# Side-chain preferences of a minibinder against a DUF4279 protein

A tryptophan on a β-strand, beside a loop rich in lysine and arginine, was the most distinctive residue of the site examined on the target, a DUF4279 domain-containing protein from Paenibacillaceae. All structures and outcomes described here were predicted by computation, and none was checked by experiment.

Target sequence: MIEFDIYGDDFNPQIITDQLNIQPHTSWRKGDSVEGKPIVRKKSCWSFSTGYQESLDINDQLSEIIERFQGESEKLIELKKAHNLEILVSIVINIEENQKPAMNFNKEAISFIHQIGAEVDIDLYIYS

Starting minibinder, 91 residues: GPLDRPELLGGGDVRTEMNIENPSDEVLEILKNLDEDPEDIAKRLAKAVSNEAIKKTIEDIIEDIENYGPAAYIEAERVGDDVILTIDLYQ

In silico complex, binder last:
């Protein structure tokens, strides 16, 4: 699974939806209540997810993210500056039956992530 | 086992559930006051817990709190001789 997360202090995540014309899978604003808990959000977030997929190569899902967002790179850079946002590409890998995926970043992915000033996080879970 | 898989709740939110088998009196004493600062509770739990996998998991959660500043929420439920400890991180 890959999540493309845009976050910052206090901004209306609808601005991201409107500018990109892309619906998030989830979003919230700073100060929003967490359902069923005595906790409020400490920052605003706009999140898009590929969902969990069976794949032997992380680039299969990275290419979905790139195809969705690459055409909006200038808007992403402008939004990031205008609202003091950060962008995170979270890669979650569940390894079952010792089936290791390819985990290389190709030149297209590196170029895109760098262009938009994003960080990458990898969560690896290995199951016997 | 004593450590369940972290549950990804979307948008960087994470739920971590831990089974503390046969908890010590020190662990139980810490869990009586979960209305204190969650980071301080987690630090005290990490020192008190004897299971190395659970200790490492709590230490990693503390590092995430310190590095990224999520809102943390701690729950504990006694189940037989064990305690189910849940630590949620909300962005």
């Amino acid at each position: 699974m890959i999540e493309f997360d845009i976050y910052g202090d206090d901004f209306n995540p609808q601005i991201i939806t409107d500018q990109l014309n892309i619906q998030p899978h989830t979003s919230w604003r700073k100060g929003d209540s967490v359902e069923g808990k005595p906790i409020v959000r400490k920052k605003s977030c706009w999140s898009f997810s590929t969902g969990y997929q069976e794949s032997l190569d992380i680039n299969d899902q990275l290419s979905e993210i790139i195809e969705r967002f690459q055409g909006e790179s200038e808007k992403l850079i402008e939004l990031k500056k205008a609202h003091n946002l950060e962008i995170l590409v979270s890669i979650v890998i569940n390894i079952e039956e010792n089936q290791k995926p390819a985990m290389n970043f190709n030149k297209e992915a590196i170029s895109f992530i760098h262009q938009i000033g994003a960080e990458v996080d990898i969560d690896l879970y290995i199951y016997s | 086992g004593p450590l369940d898989r972290p549950e990804l709740l979307g948008g960087g939110d994470v739920r971590t559930e831990m089974n503390i088998e046969n908890p010590s009196d020190e662990v139980l004493e810490i869990l009586k006051n979960l209305d204190e600062d969650p980071e301080d509770i987690a630090k005290r739990l990490a020192k008190a817990v004897s299971n190395e996998a659970i200790k490492k998991t709590i230490e990693d959660i503390i590092e995430d709190i310190e590095n990224y500043g999520p809102a943390a929420y701690i729950e504990a439920e006694r189940v037989g001789d064990d305690v189910i400890l849940t630590i949620d991180l909300y962005q």

That tryptophan, target W28, lay against the binder's second strand. The binder's third and fourth strands met the target loop spanning V34 to K43, while its first strand reached target V92, Y125 and Y127. Every mutation was made in the binder, and each mutant was compared with the baseline, meaning the best design up to that point.

## D13→Y/Q91→D

Binder D13, in the second strand, rested against target W28 and formed a salt bridge with R41, while the binder's terminal Q91 hydrogen-bonded to target K43. Scored against the target, D13→Y/Q91→D showed a large loss in predicted affinity. The mutant could not be placed reliably, and the effects of the two mutations could not be separated.

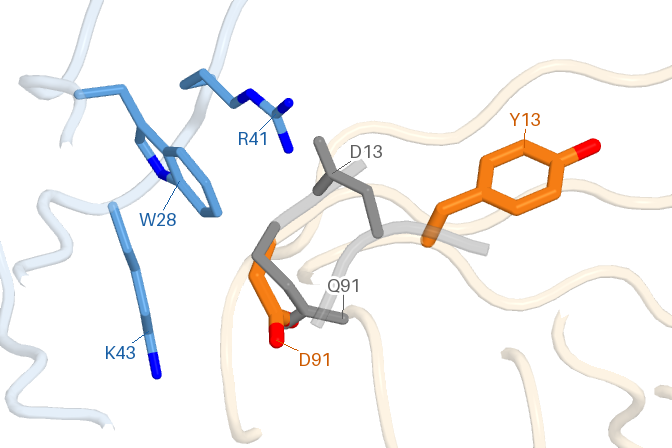
D13→Y/Q91→D, with old side chains in gray, new ones in orange, and target W28, R41 and K43 in blue. Each close-up shows one of several predicted models, with close polar atoms joined by dashes; only those that persist from model to model count as bonds in the text.

## D13→N

D13→N removed the charge facing target R41 while keeping nearly the same shape beside W28. It was predicted to be unfavorable for binding. No dependable complex emerged, but so conservative a change suggested that the negative charge itself mattered.

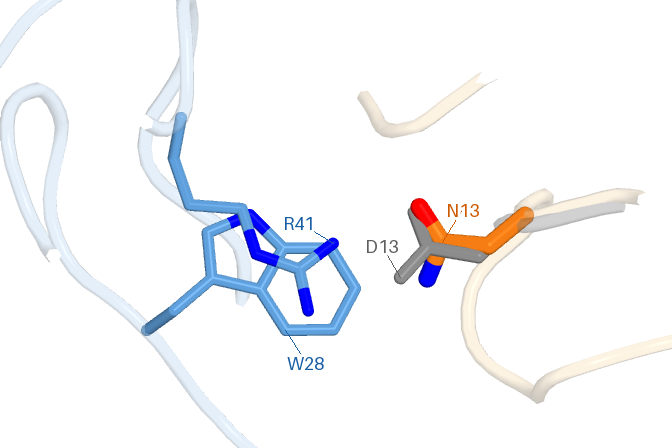
D13→N with target W28 and R41.

## G12→Y/Y73→D

Binder G12, in a loop, grazed target E3 and D5, and binder Y73, in the third strand, lay across target K37, P38 and I39. Predicted affinity after G12→Y/Y73→D was greatly reduced. The binding geometry was uncertain; crowding in the loop, loss of the aromatic packing, or both could have been responsible.

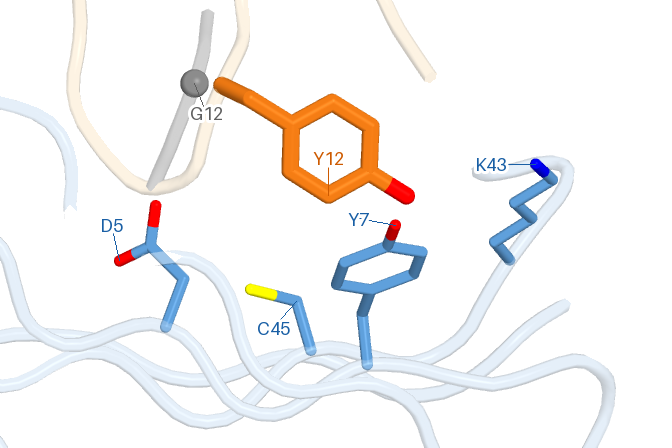
G12→Y with target D5, Y7, K43 and C45.

## Y90→F

Y90→F removed the hydroxyl from a fourth-strand ring that contacted target V34, K37, I39 and R41. On this prediction, binding would be about the same. Phenylalanine kept these contacts except the one with R41, suggesting that the ring did most of the work. The baseline retained tyrosine.

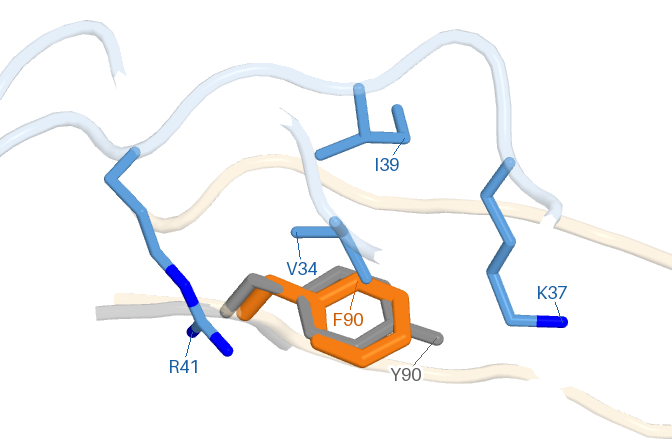
Y90→F with target V34, K37, I39 and R41.

## D13→E/Y90→L

D13→E/Y90→L lengthened the acid paired with target R41 and put an aliphatic side chain in place of the ring against target V34, K37 and I39. The computed consequence was greatly weakened binding. No trustworthy arrangement was found, and either a misplaced carboxylate or poorer packing might have contributed.

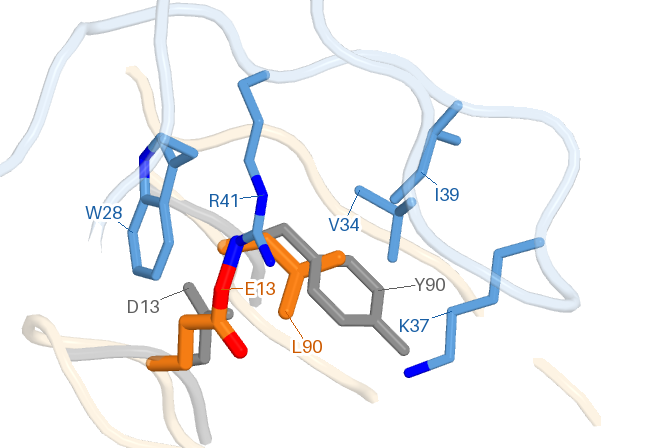
D13→E/Y90→L with target W28, V34, K37, I39 and R41.

## A71→Q

Binder A71, in the third strand, sat against target I39 and K42. Evaluated against the target, A71→Q gave a gain in predicted affinity. Glutamine kept that packing and hydrogen-bonded to the backbone of target V40, a bond unavailable to alanine. This apparently outweighed the loss of contacts from binder Y73 to target I39 and binder E75 to target K37, and of the hydrogen bond from binder Q91 to target K43. A71→Q was carried forward.

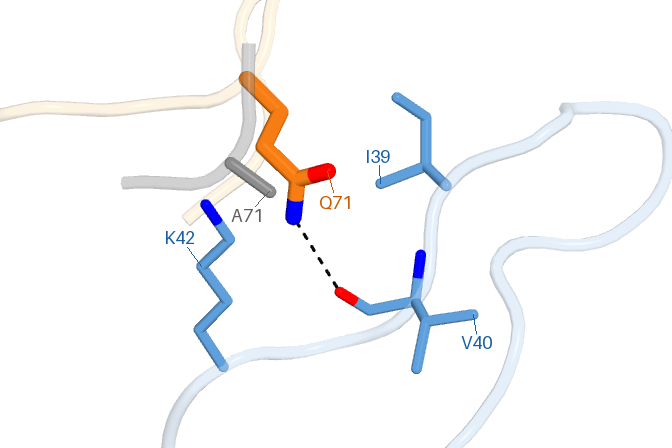
A71→Q with target I39, V40 and K42.

## Y90→G

Y90→G deleted the side chain that covered target V34, K37 and I39. It was modelled as highly unfavorable for binding. The complex could not be positioned with confidence. Given the tolerance of phenylalanine, the missing ring was the likely cause, although glycine could also have destabilized the strand.

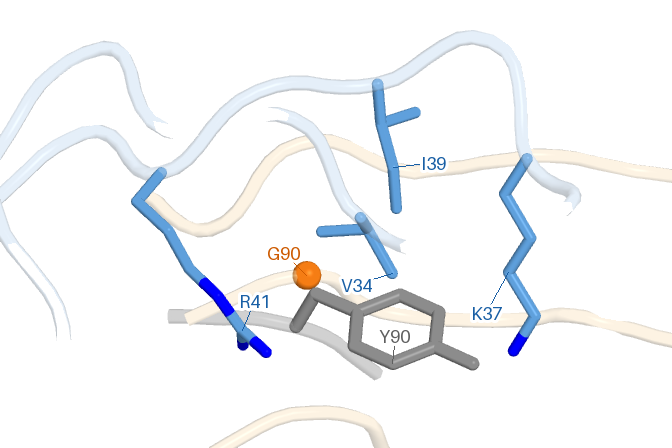
Y90→G with target V34, K37, I39 and R41.

## R15→L/Q71→Y

Binder R15, in the second strand, sat near the like charge of target K37, while binder Q71 bonded to the backbone of target V40. Expected affinity after R15→L/Q71→Y was sharply reduced. The new contacts were unresolved. Any relief of charge repulsion was presumably outweighed, but neither mutation could be blamed alone.

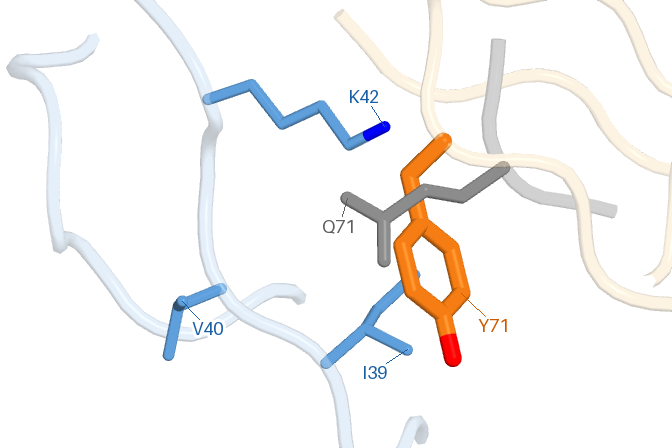
Q71→Y with target I39, V40 and K42.

## D13→I

D13→I replaced the salt-bridge partner of target R41 with a branched hydrophobic residue. According to the prediction, it would make binding much weaker. No reliable binding mode remained, plausibly because isoleucine, although well suited to strands, offered arginine no complementary charge.

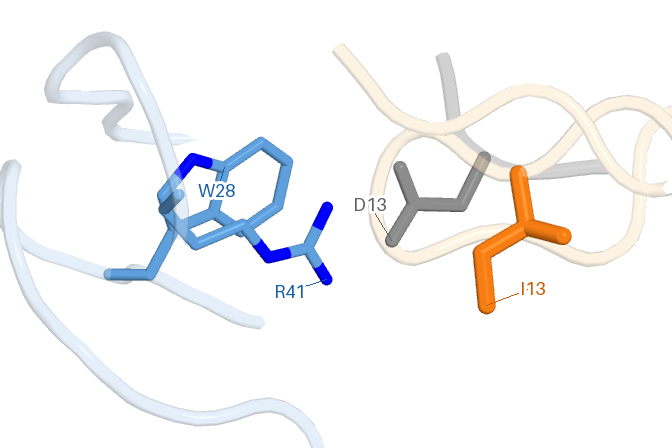
D13→I with target W28 and R41.

## G11→K

Binder G11, in a glycine-rich loop, made backbone hydrogen bonds with target E3, Y7 and S47. The predicted consequence of G11→K was severely weakened binding. The mutant found no convincing position on the target. Such a close backbone approach probably depended on glycine's small size and flexibility.

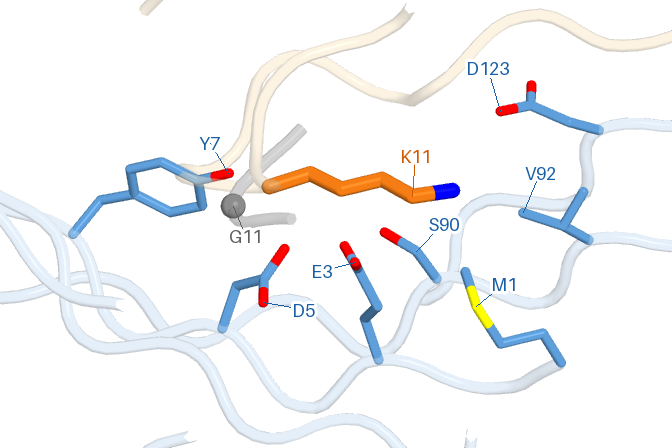
G11→K, laid onto the baseline pose, with target M1, E3, D5, Y7, S90, V92 and D123.

## D4→Y/L8→Y

In the binder's first strand, D4 only brushed target Y127, whereas L8 nestled against target M1, Y52 and V92. Scored against the target, D4→Y/L8→Y showed a gain in computed affinity. Binder Y4 remained peripheral. Binder Y8 packed against target M1, V92, D123 and Y125 and hydrogen-bonded to D123 and Y125. A ring with a polar tip seemed to suit this partly hydrophobic, partly polar patch, although neither mutation was tested alone. Both entered the baseline.

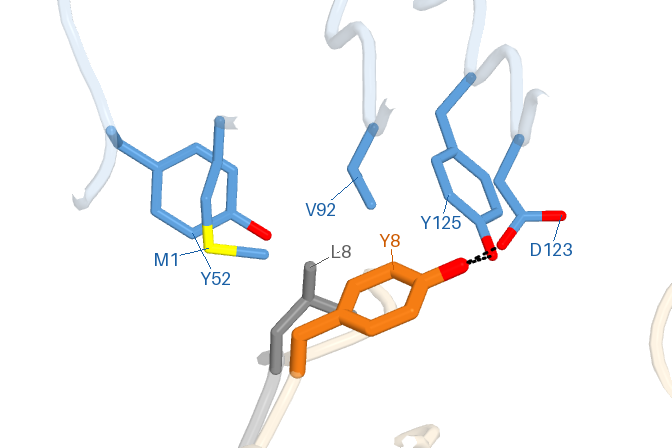
L8→Y with target M1, Y52, V92, D123 and Y125.

## A72→I

A72→I enlarged a third-strand residue that had only marginal contact with target I39. It was predicted to be unfavorable for binding. Isoleucine engaged I39 no more than alanine had. Elsewhere, binder Q91 gained packing against target K43, and binder R5 lost it against target Y127. These shifts did not clearly explain the result.

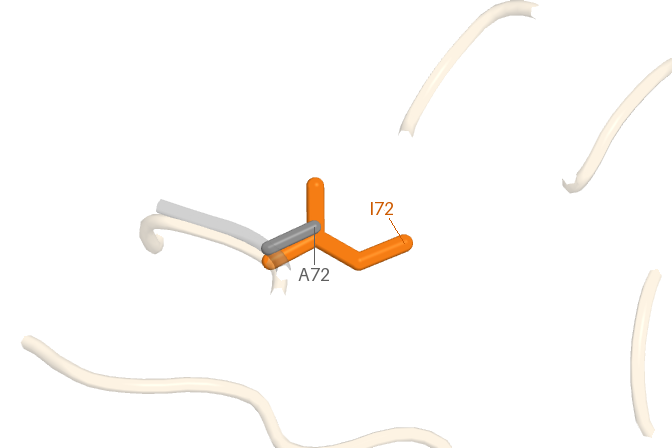
A72→I, with no target residue near enough to be drawn.

## R5→W/Y90→W

Binder R5, in the first strand, formed a salt bridge with target E96 and leaned on Y127, while binder Y90 covered target V34, K37 and I39. Modelled affinity after R5→W/Y90→W was greatly reduced. The new W90 kept its packing partners, but W5 made no lasting contact with the target. Loss of the arginine's interactions was thus the likelier cause, though a cost from the larger ring at position 90 was not excluded.

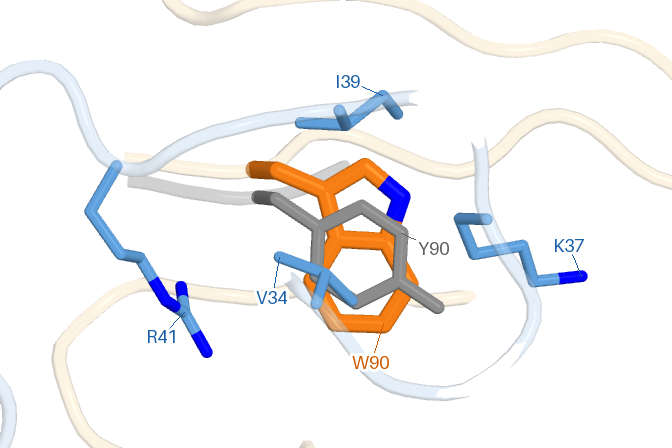
Y90→W with target V34, K37, I39 and R41.

## Y8→L/D13→V

Y8→L/D13→V removed both the tyrosine bonded to target D123 and Y125 and the aspartate contacting target W28 and R41. On this prediction, the pair would make binding far weaker. No credible complex was obtained. The result resembled that of D13→I, but the share due to restoring leucine was unknown.

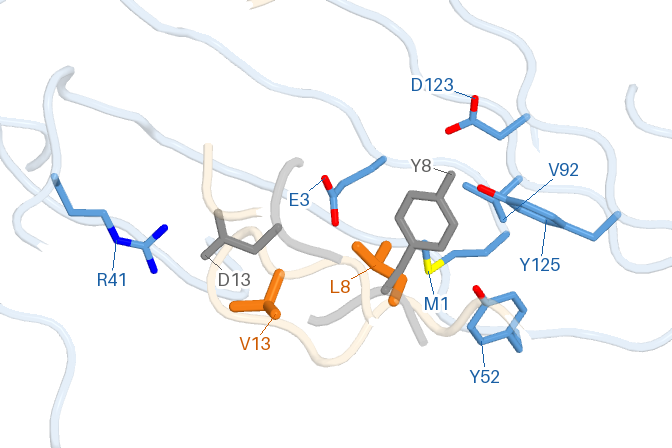
Y8→L/D13→V with target M1, E3, R41, Y52, V92, D123 and Y125.

## Y8→K/G11→N

Binder Y8 occupied the patch formed by target M1, V92, D123 and Y125, and binder G11 made backbone bonds with target E3, Y7 and S47. The expected consequence of Y8→K/G11→N was greatly weakened binding. Lysine lost target Y125 but gained a salt bridge with D123 and a backbone hydrogen bond with Y52. Asparagine kept the loop's bonds and added packing against target T26 and W28. The contacts alone did not explain the loss, which might have reflected loop strain or the cost of partly burying a charge.

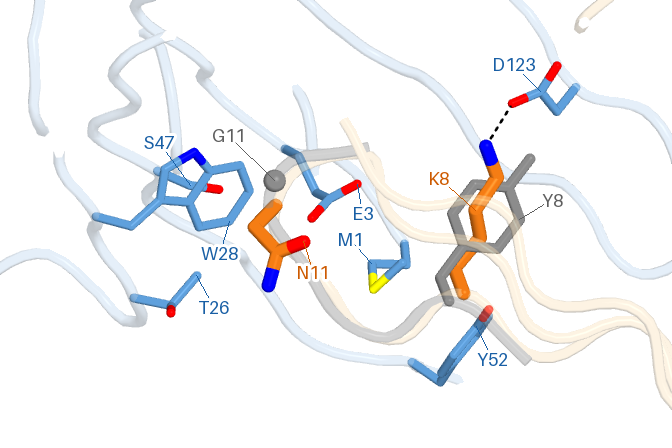
Y8→K/G11→N with target M1, E3, T26, W28, S47, Y52 and D123.

## Y8→H

Y8→H substituted a smaller ring for the tyrosine hydrogen-bonded to target D123 and Y125. Assessed against the target, this mutant showed a gain in predicted affinity. Histidine kept the packing and the bond to target Y125, gave up the bond to D123, and added a backbone hydrogen bond with Y52. New hydrogen bonds also joined binder G10, G12 and Y90 to target E3, Y7 and K37, respectively. The compact ring may have let the adjoining glycines settle closer. Y8→H was carried forward.

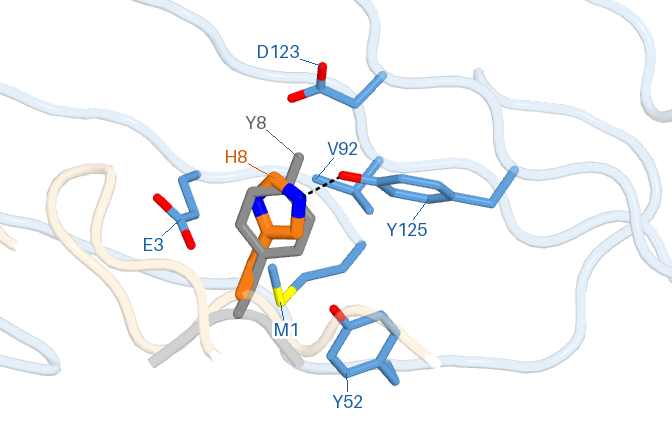
Y8→H with target M1, E3, Y52, V92, D123 and Y125.

## D13→K

D13→K reversed the charge beside target W28 and R41. It was computed to be strongly unfavorable for binding. Lysine held no stable contact with the target, and backbone bonds were lost from binder G10 to target E3 and from binder G11 to target Y7 and S47. New links from binder H8 to target D123 and binder E75 to target K37 did not compensate. Repulsion from target R41 probably disturbed the neighboring binder loop.

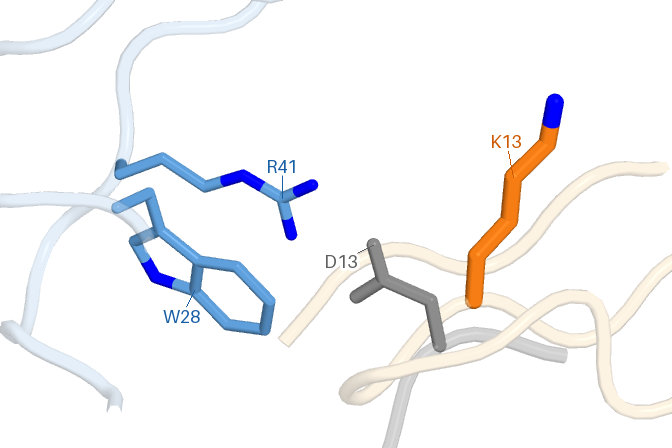
D13→K with target W28 and R41.

## Design and interface preferences

The best design overall was the Y8→H mutant, which differed from the start by D4→Y/L8→H/A71→Q and ranked far above it in predicted binding.

Final sequence: GPLYRPEHLGGGDVRTEMNIENPSDEVLEILKNLDEDPEDIAKRLAKAVSNEAIKKTIEDIIEDIENYGPQAYIEAERVGDDVILTIDLYQ

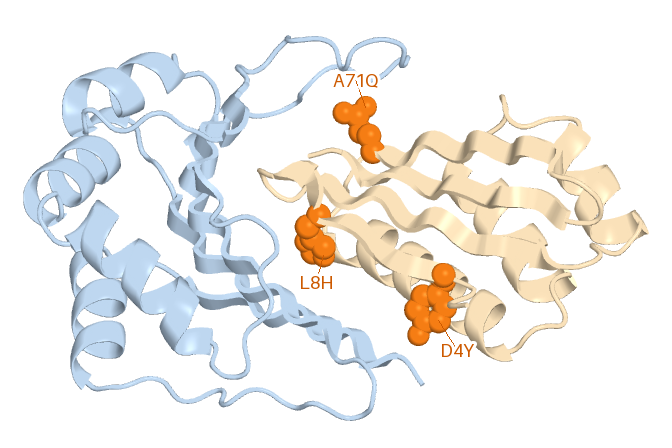
The whole final complex, with the target in pale blue, the binder in pale orange and the side chains of D4→Y/L8→H/A71→Q as orange spheres.

The predictions favored aspartate at binder position 13, against target W28 and R41, preceded by glycines whose backbone could approach target E3, Y7 and S47. At binder position 8 they favored a ring able to both pack and hydrogen-bond, with histidine ahead of tyrosine. Along the target's basic loop, they favored glutamine at binder position 71 to reach the backbone of target V40, and tyrosine or phenylalanine at position 90 to cover target V34, K37 and I39. Binder R5, paired with target E96, and binder Y4 and Y73, against target Y127 and K37/P38 respectively, also belonged to the final interface, but were only ever changed alongside other residues.

The predictions argued against neutral or positive residues at binder position 13, side chains added at 11 or 12, isoleucine at 72, and removal of the ring at 90, although the evidence at 12 came only from a double mutant.